The surface this nanobody covered was a stretch of beta strands and adjoining loops, where exposed leucines, a methionine and a tryptophan lay among acidic side chains and arginines. It belonged to our target, an FHA domain-containing protein from Micrococcales, possibly just one domain of that protein.

The target sequence: MHISTGEVVDLDHSLIIGRQPSVSRVLGAVMPRLVQVHSASGDISRSHVEVRLDGWDVLLVDLKATNGTVLVRAGQAPRRLGQGEEAMLLDGDVAELGDGVSLLFEGLL

The starting nanobody: EVQLVESGGGLVQAGESLRLSCAASGSISGIEMMGWYRQPPGKQREGVAAIYSNGALRYAESVKGRFAISKANAKNTVYLQMNSLRPEDTAVYYCKVLVGLGQYWGQGTQVTVSS

The two are predicted to dock like this:
Amino acid sequence: MHISTGEVVDLDHSLIIGRQPSVSRVLGAVMPRLVQVHSASGDISRSHVEVRLDGWDVLLVDLKATNGTVLVRAGQAPRRLGQGEEAMLLDGDVAELGDGVSLLFEGLL
Amino acid sequence: EVQLVESGGGLVQAGESLRLSCAASGSISGIEMMGWYRQPPGKQREGVAAIYSNGALRYAESVKGRFAISKANAKNTVYLQMNSLRPEDTAVYYCKVLVGLGQYWGQGTQVTVSS
Repeated sequence: MHISTGEVVDLDHSLIIGRQPSVSRVLGAVMPRLVQVHSASGDISRSHVEVRLDGWDVLLVDLKATNGTVLVRAGQAPRRLGQGEEAMLLDGDVAELGDGVSLLFEGLL
Repeated sequence: EVQLVESGGGLVQAGESLRLSCAASGSISGIEMMGWYRQPPGKQREGVAAIYSNGALRYAESVKGRFAISKANAKNTVYLQMNSLRPEDTAVYYCKVLVGLGQYWGQGTQVTVSS
């Protein structure tokens, strides 16, 4: 996963991504990795999305983010996730969180 | 709404073959992925084989050379040919289909391989 700010995060754990992420938004036996992003306007929620590993599938879960999460897939119009909506990620997908912060998912397969 | 119907499971002896099929019906606007998953007794569900709309194939290492995924696009149907079955292949097998952002699962079909 490539963050638009230049960081690269390996998908070896489930992730919680936000401006001040915490594990209180996750129910499960596996401890997620917390990934903090800067939110210049505060448009990114504290815990904005979860990137969940489900076997070899990678799922993007909107954590009821106030300003929502947009999924961009090649050849399709951008789609806003509903609150708490889960989407299976495909290779090359981009998640837009707000404040110009995006997540690029490469090497999914 | 998409409905999936799985078939082809059953009880077989080690070394025998089975073929699973999964037919998708309903509001199908475009299939991004079709795949097979299995849940062995007392274990978490795991990927077995998948075929993606870009033509990529994926297999679990434990089934490579024994299992083959294929599809019939005109029928929105995915198949899993399971050869040289082993007792460790015993599981409930699930079909998964991705239509747009919608994830759809079959009801599961039991495959039991006795030694």

Computation supplied every structure and every verdict on binding here; nothing was measured. Residues are numbered sequentially along each chain, without an antibody numbering scheme.

At the start, the binder's CDR3 lay across target Leu71, Met88 and Leu90, CDR1 reached Gln76, and CDR2 met Trp56 and Leu109. The binder's framework joined in, with Tyr37 hydrogen-bonded to target Trp56 and Asp57.

We began with Tyr52Lys/Leu98Val. In CDR2, Tyr52 had rested on target Leu90 and Leu109, and in CDR3, Leu98 had touched Met88 and Leu90. Predicted binding improved, and both mutations were carried forward. Each new residue let go of Leu90 but kept its other partner. Elsewhere the binder gained contacts, including a salt bridge from Glu32 to target Arg73, though its Arg58 lost a hydrogen bond to the Trp56 backbone. Perhaps slimmer side chains let it settle more closely.

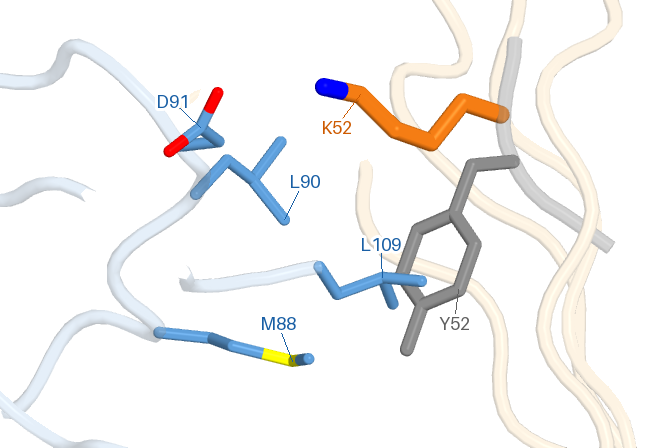
Tyr52Lys near target Leu90 and Leu109, with the old side chain gray, the new one orange and target residues blue. Each close-up shows one of several predicted models, with close polar atoms joined by dashes; some don't hold up in repeat predictions, and the text doesn't count them.

Next came Arg58Gly/Tyr59Pro/Gly100Lys. In CDR2, Arg58 had lain against target Trp56 and Leu109, and Tyr59 had grazed Trp56; in CDR3, the Gly100 backbone had hydrogen-bonded to Arg73. Against the best design so far, this variant showed a large loss in predicted affinity. No reliable binding position emerged. Stripping away the arginine side chain, or bringing lysine near the target's arginines, could have been responsible.

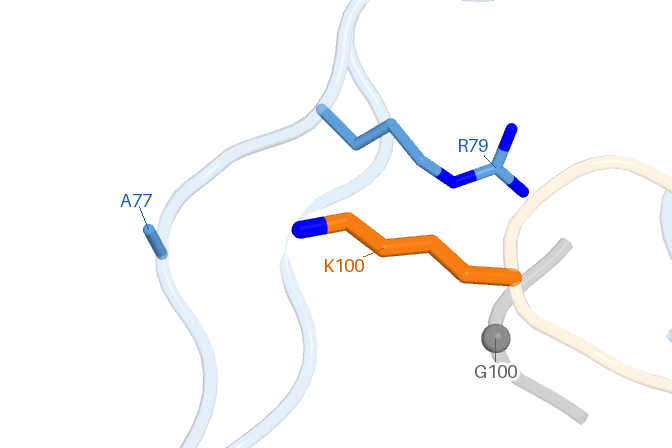
Gly100Lys beside target Ala77 and Arg79.

Tyr59Lys/Gln103Lys replaced that same lightly engaged tyrosine, along with a CDR3 glutamine that had hydrogen-bonded to target Glu86. Computed binding went sharply down from the best design so far. The complex could not be modelled with confidence, so the cause stayed unclear, but offering lysine to a nearby glutamate was evidently no guarantee of a gain.

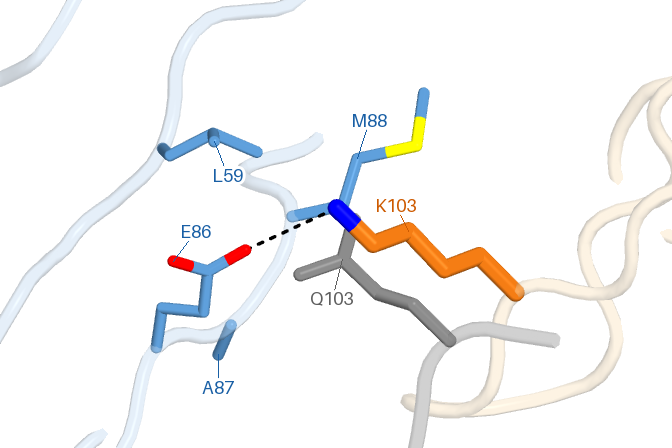
Gln103Lys with target Leu59, Glu86 and Met88.

Met33Lys/Arg58Glu/Leu101Gln touched all three binding loops. Met33 had contacted target Met88 and Leu109, Arg58 had covered Trp56 and Leu109, and Leu101 had nestled among Leu71, Arg79, Leu81 and Ala87. The variant was predicted to bind far worse, and its placement was uncertain. My inference is that polar and charged replacements suited these largely hydrophobic contacts poorly.

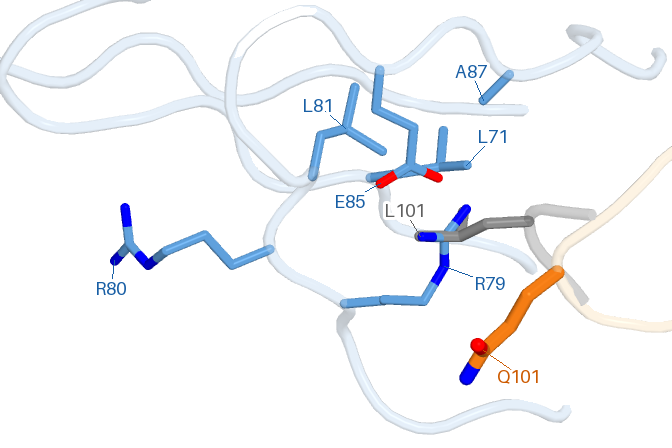
Leu101Gln among target Leu71, Arg79, Leu81 and Ala87.

In Ala50Leu/Tyr59Pro, both mutations fell in CDR2, where Ala50 had touched target Leu109 and Tyr59 had skimmed Trp56. As I read the prediction, this was a loss for binding. Leu50 reached both Trp56 and Leu109, and Pro59 still brushed Trp56, but the binder's Met33 lost hold of Leu109. The leucine may have crowded its neighbor, or the proline may have strained the backbone.

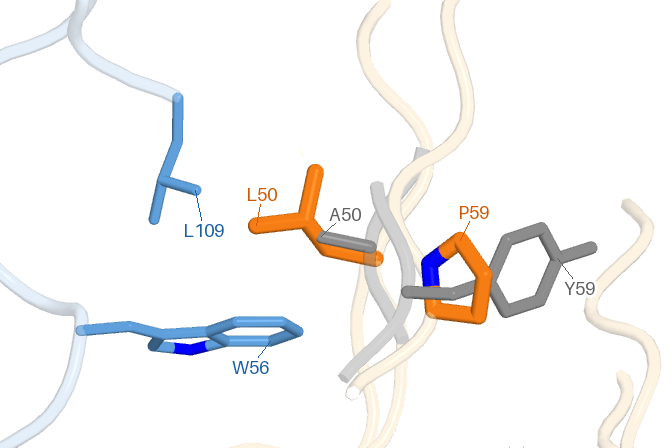
Ala50Leu/Tyr59Pro near target Trp56 and Leu109.

Then we had Met33Ile/Lys96Asn. Met33 had spanned target Met88 and Leu109, while Lys96, at the base of CDR3, had formed a salt bridge with Asp57. Modelled binding was severely impaired. Ile33 traded Met88 for Leu90, Asn96 found no lasting partner, and the binder's Gln103 lost its hydrogen bond to Glu86. A short, neutral asparagine could not replace the lysine's ion pair, which was a plausible part of the cost.

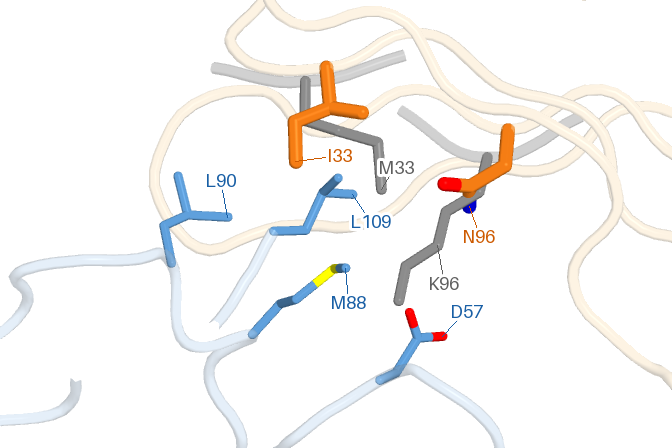
Met33Ile/Lys96Asn with target Asp57, Met88, Leu90 and Leu109.

Lys96Gly/Leu101Arg changed the lysine paired with target Asp57 and the leucine seated by Leu71 and Arg79. The calculation returned a large loss in affinity, with no trustworthy arrangement of the two proteins. Glycine could make no salt bridge, and arginine brought positive charge toward an already positive patch, so either might have done the damage.

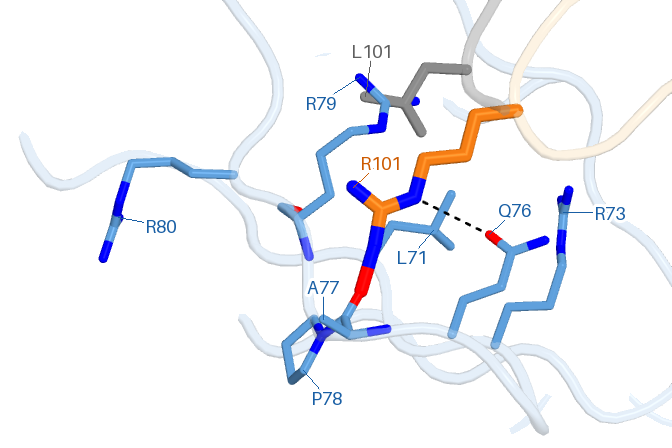
Leu101Arg near target Leu71, Arg73 and Arg79.

Gly100Pro/Leu101Arg altered adjacent CDR3 residues, the glycine whose backbone had bonded to target Arg73 and the leucine beside Leu71. Predicted binding fell far below the best design so far. This time the model showed Arg101 close to target Arg79, like charge facing like. Pro100 made no stable contact, and the binder's Glu32 lost its bond to Gln76. Repulsion and a stiffened loop were both reasonable suspects.

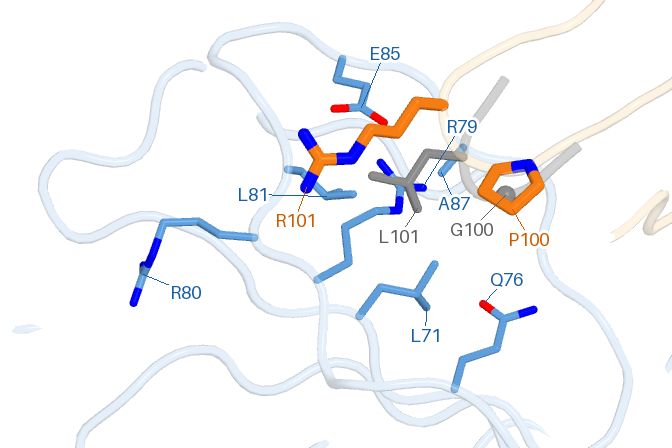
Gly100Pro/Leu101Arg with target Leu71, Gln76 and Arg79.

With Arg58Lys/Gly100Asp, we returned to the arginine lying on target Trp56 and Leu109 and the glycine bonded to Arg73. This variant was expected to bind worse. Lys58 kept both contacts, and Asp100 exchanged the Arg73 bond for a salt bridge with Arg79. Those contacts did not explain the decline, and they reminded us that a new salt bridge need not mean a better design.

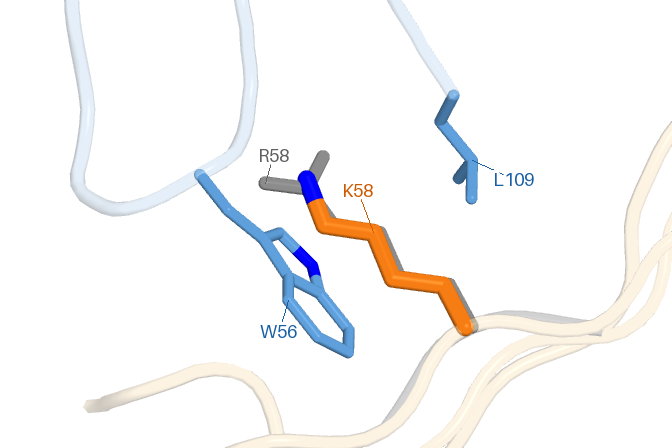
Arg58Lys against target Trp56 and Leu109.

Glu32Asp/Gly100Asn/Leu101Phe involved CDR1 and CDR3. Glu32 had engaged target Arg73 and Gln76, Gly100 had bonded to Arg73, and Leu101 had sat among Leu71, Arg79, Leu81 and Ala87. To my eye, the prediction was a gain for binding, and all three mutations were kept. Asp32 preserved the glutamate's interactions, and the Asn100 backbone bonded to Arg79. Phe101 lay against Leu71, Val72, Arg73, Leu89 and Asp93, while its backbone hydrogen-bonded to that of Met88. The ring seemed to fill a hollow and pin the loop to a target strand, although no design tested it alone.

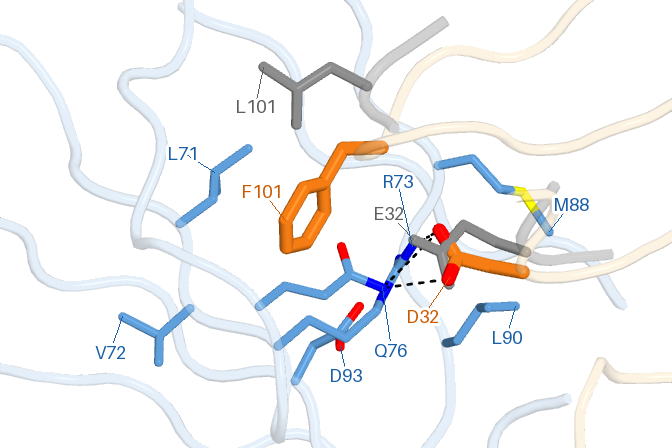
Glu32Asp and Leu101Phe with target Leu71, Val72, Arg73, Gln76, Met88 and Asp93.

Gly102Thr/Gln103His followed, farther along CDR3. Gly102 had made no consistent contact, and Gln103 had hydrogen-bonded to target Glu86. Computed binding improved, making this the best design so far. His103 kept that bond while fitting against Leu59, Glu86 and Met88. Thr102 only brushed Arg79 and Glu85, and the binder's Phe101 picked up Arg79. Histidine probably added a flat packing surface without sacrificing the polar contact, and threonine may have steadied the loop.

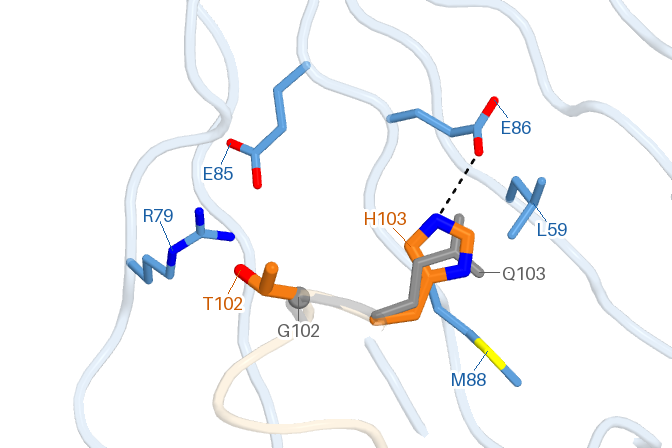
Gly102Thr/Gln103His with target Leu59, Arg79, Glu85, Glu86 and Met88.

In Arg58Phe/Phe101Gln/His103Tyr, the outgoing residues were the arginine on target Trp56 and Leu109, the phenylalanine in the Leu71 hollow, and the histidine at Glu86. The outcome was a large loss in modelled affinity. Phe58 and Tyr103 retained their predecessors' contacts. Gln101 kept the backbone bond and hydrogen-bonded to Arg79, but gave up Val72, Leu89 and Asp93. An underfilled hollow seemed the likeliest explanation.

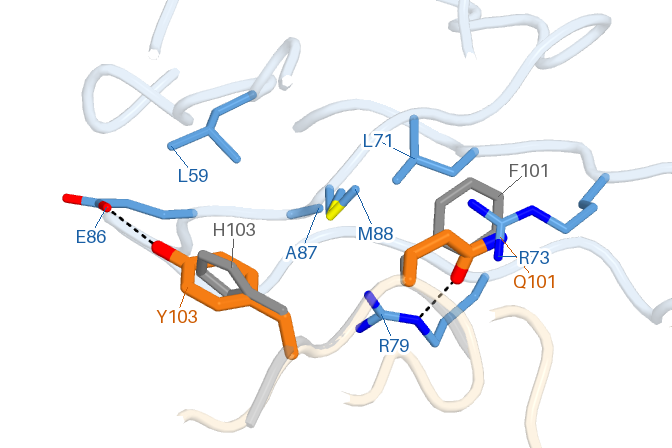
Phe101Gln and His103Tyr with target Leu71, Arg73, Arg79, Glu86 and Met88.

Asp32Asn/Lys96Gln changed the binder's salt-bridge partners for target Arg73 and Asp57, respectively. Predicted binding dropped steeply from the best design so far. Both amides still hydrogen-bonded to those residues, but the ion pairs were gone, as were contacts from binder Met33 to Met88 and from Phe101 to Leu89. This suggested that charge itself mattered at one or both positions.

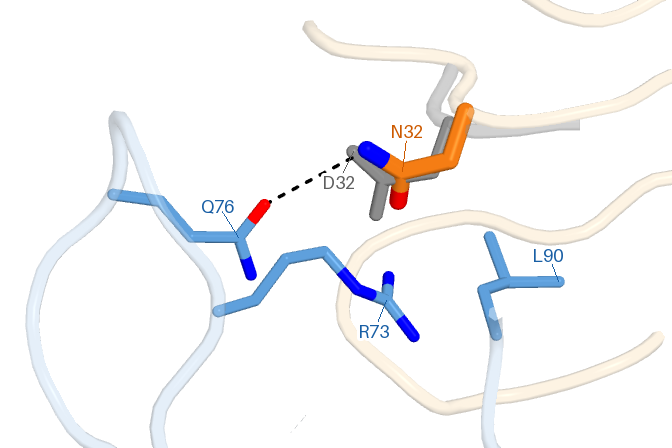
Asp32Asn beside target Arg73, Gln76 and Leu90.

Phe101Trp/Thr102Leu enlarged both the ring beside target Leu71 and the residue skimming Arg79 and Glu85. The variant was predicted to bind worse. Trp101 held all the phenylalanine's contacts and added Ala87, while Leu102 stayed at the fringe. The contacts offered no clear reason; perhaps tryptophan fitted too tightly, or leucine was left exposed in polar surroundings.

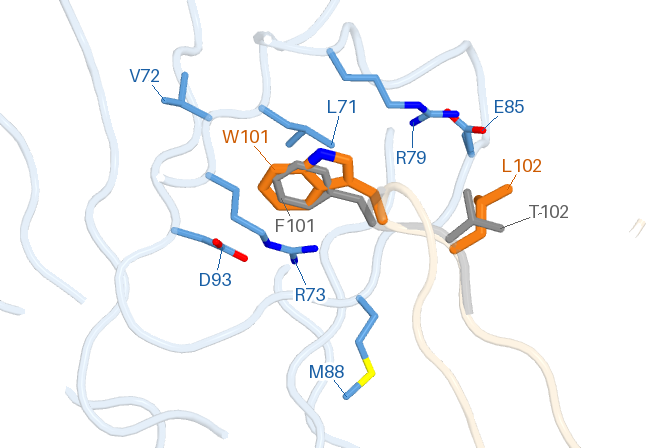
Phe101Trp/Thr102Leu with target Leu71, Arg73, Arg79, Glu85 and Met88.

In Asn100Gln/His103Ala, the asparagine had by now been only lightly touching target Arg73, Gln76 and Arg79, whereas the histidine had engaged Leu59, Glu86 and Met88. I read the computed result as a loss for binding. Gln100 remained just as peripheral, and Ala103 merely grazed Met88, which the binder's Met33 and Lys96 also released. Removing the histidine probably loosened the cluster around that methionine.

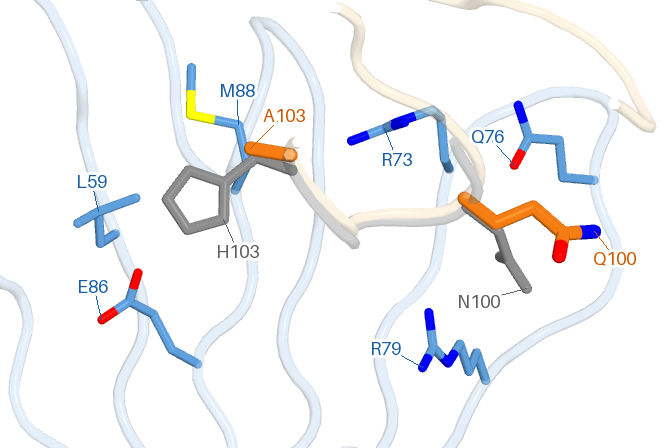
Asn100Gln/His103Ala with target Leu59, Arg73, Gln76, Arg79, Glu86 and Met88.

Arg58Lys/Val98Pro replaced the arginine over target Trp56 and Leu109 and the valine on Met88. Expected binding was badly impaired. Both newcomers kept those partners, but binder Lys52 lost a hydrogen bond it had been making to the Leu109 backbone, and Phe101 slipped off Val72. Proline may have distorted CDR3, though Arg58Lys had now appeared in two losing designs and could not be cleared.

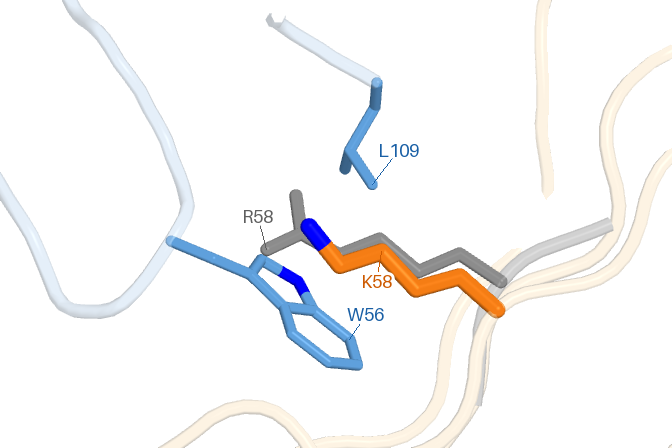
Arg58Lys alongside target Trp56 and Leu109.

Lys52Leu/Phe101Leu changed the lysine bonded to the backbone of target Leu109 and the ring in the Leu71 hollow. Against the best design so far, predicted affinity suffered a large loss, and no dependable complex was obtained. Leucine had served at position 101 earlier, so the smaller side chain may have been only part of the story; leucine at 52 also could not offer lysine's side-chain hydrogen bond.

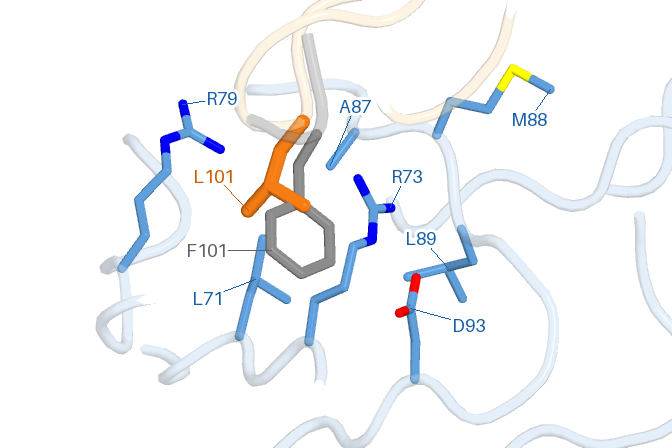
Phe101Leu, laid onto the earlier design's pose, with target Leu71, Arg73, Met88, Leu89 and Asp93.

The best design overall thus carried Glu32Asp/Tyr52Lys/Leu98Val/Gly100Asn/Leu101Phe/Gly102Thr/Gln103His. It was predicted to bind far better than the starting nanobody, with a confidently modelled interface.

Its sequence: EVQLVESGGGLVQAGESLRLSCAASGSISGIDMMGWYRQPPGKQREGVAAIKSNGALRYAESVKGRFAISKANAKNTVYLQMNSLRPEDTAVYYCKVVVNFTHYWGQGTQVTVSS

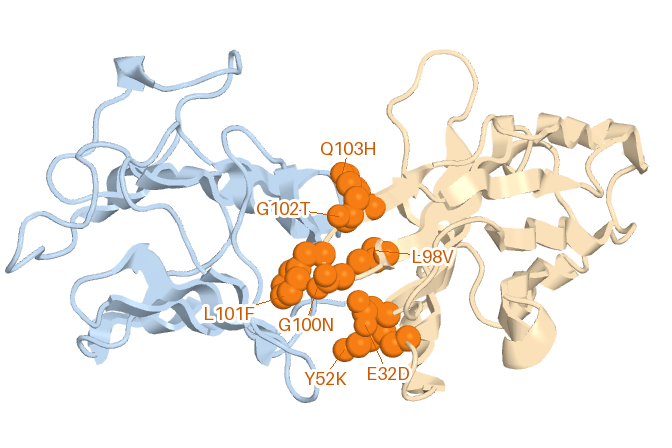
The whole final complex, with the target pale blue, the binder pale orange and side chains that differ from the start as orange spheres.

So what did this target want? Mutations always came in groups, so these preferences are inferences. The predictions favored phenylalanine at binder position 101, filling the hollow by target Leu71, Val72 and Leu89, with its backbone paired to Met88. Around Met88 they favored hydrophobic Met33 and Val98, plus a His103 that could both pack and hydrogen-bond to Glu86. They favored complementary charges, with an acid at binder position 32 for Arg73 and lysine at 96 for Asp57. Every successive best design also kept Lys52 and Arg58 along the target's Trp56 and Leu109 edge, and Tyr37 against Trp56 and Asp57.

What the predictions disfavored were designs that neutralized those salt bridges, put positive charge near target Arg73 and Arg79, placed a polar side chain at binder position 101, or introduced proline into CDR2 or CDR3. Extra bulk at positions 50, 101 and 102 came with predicted losses too, once it went beyond alanine, phenylalanine and threonine, respectively.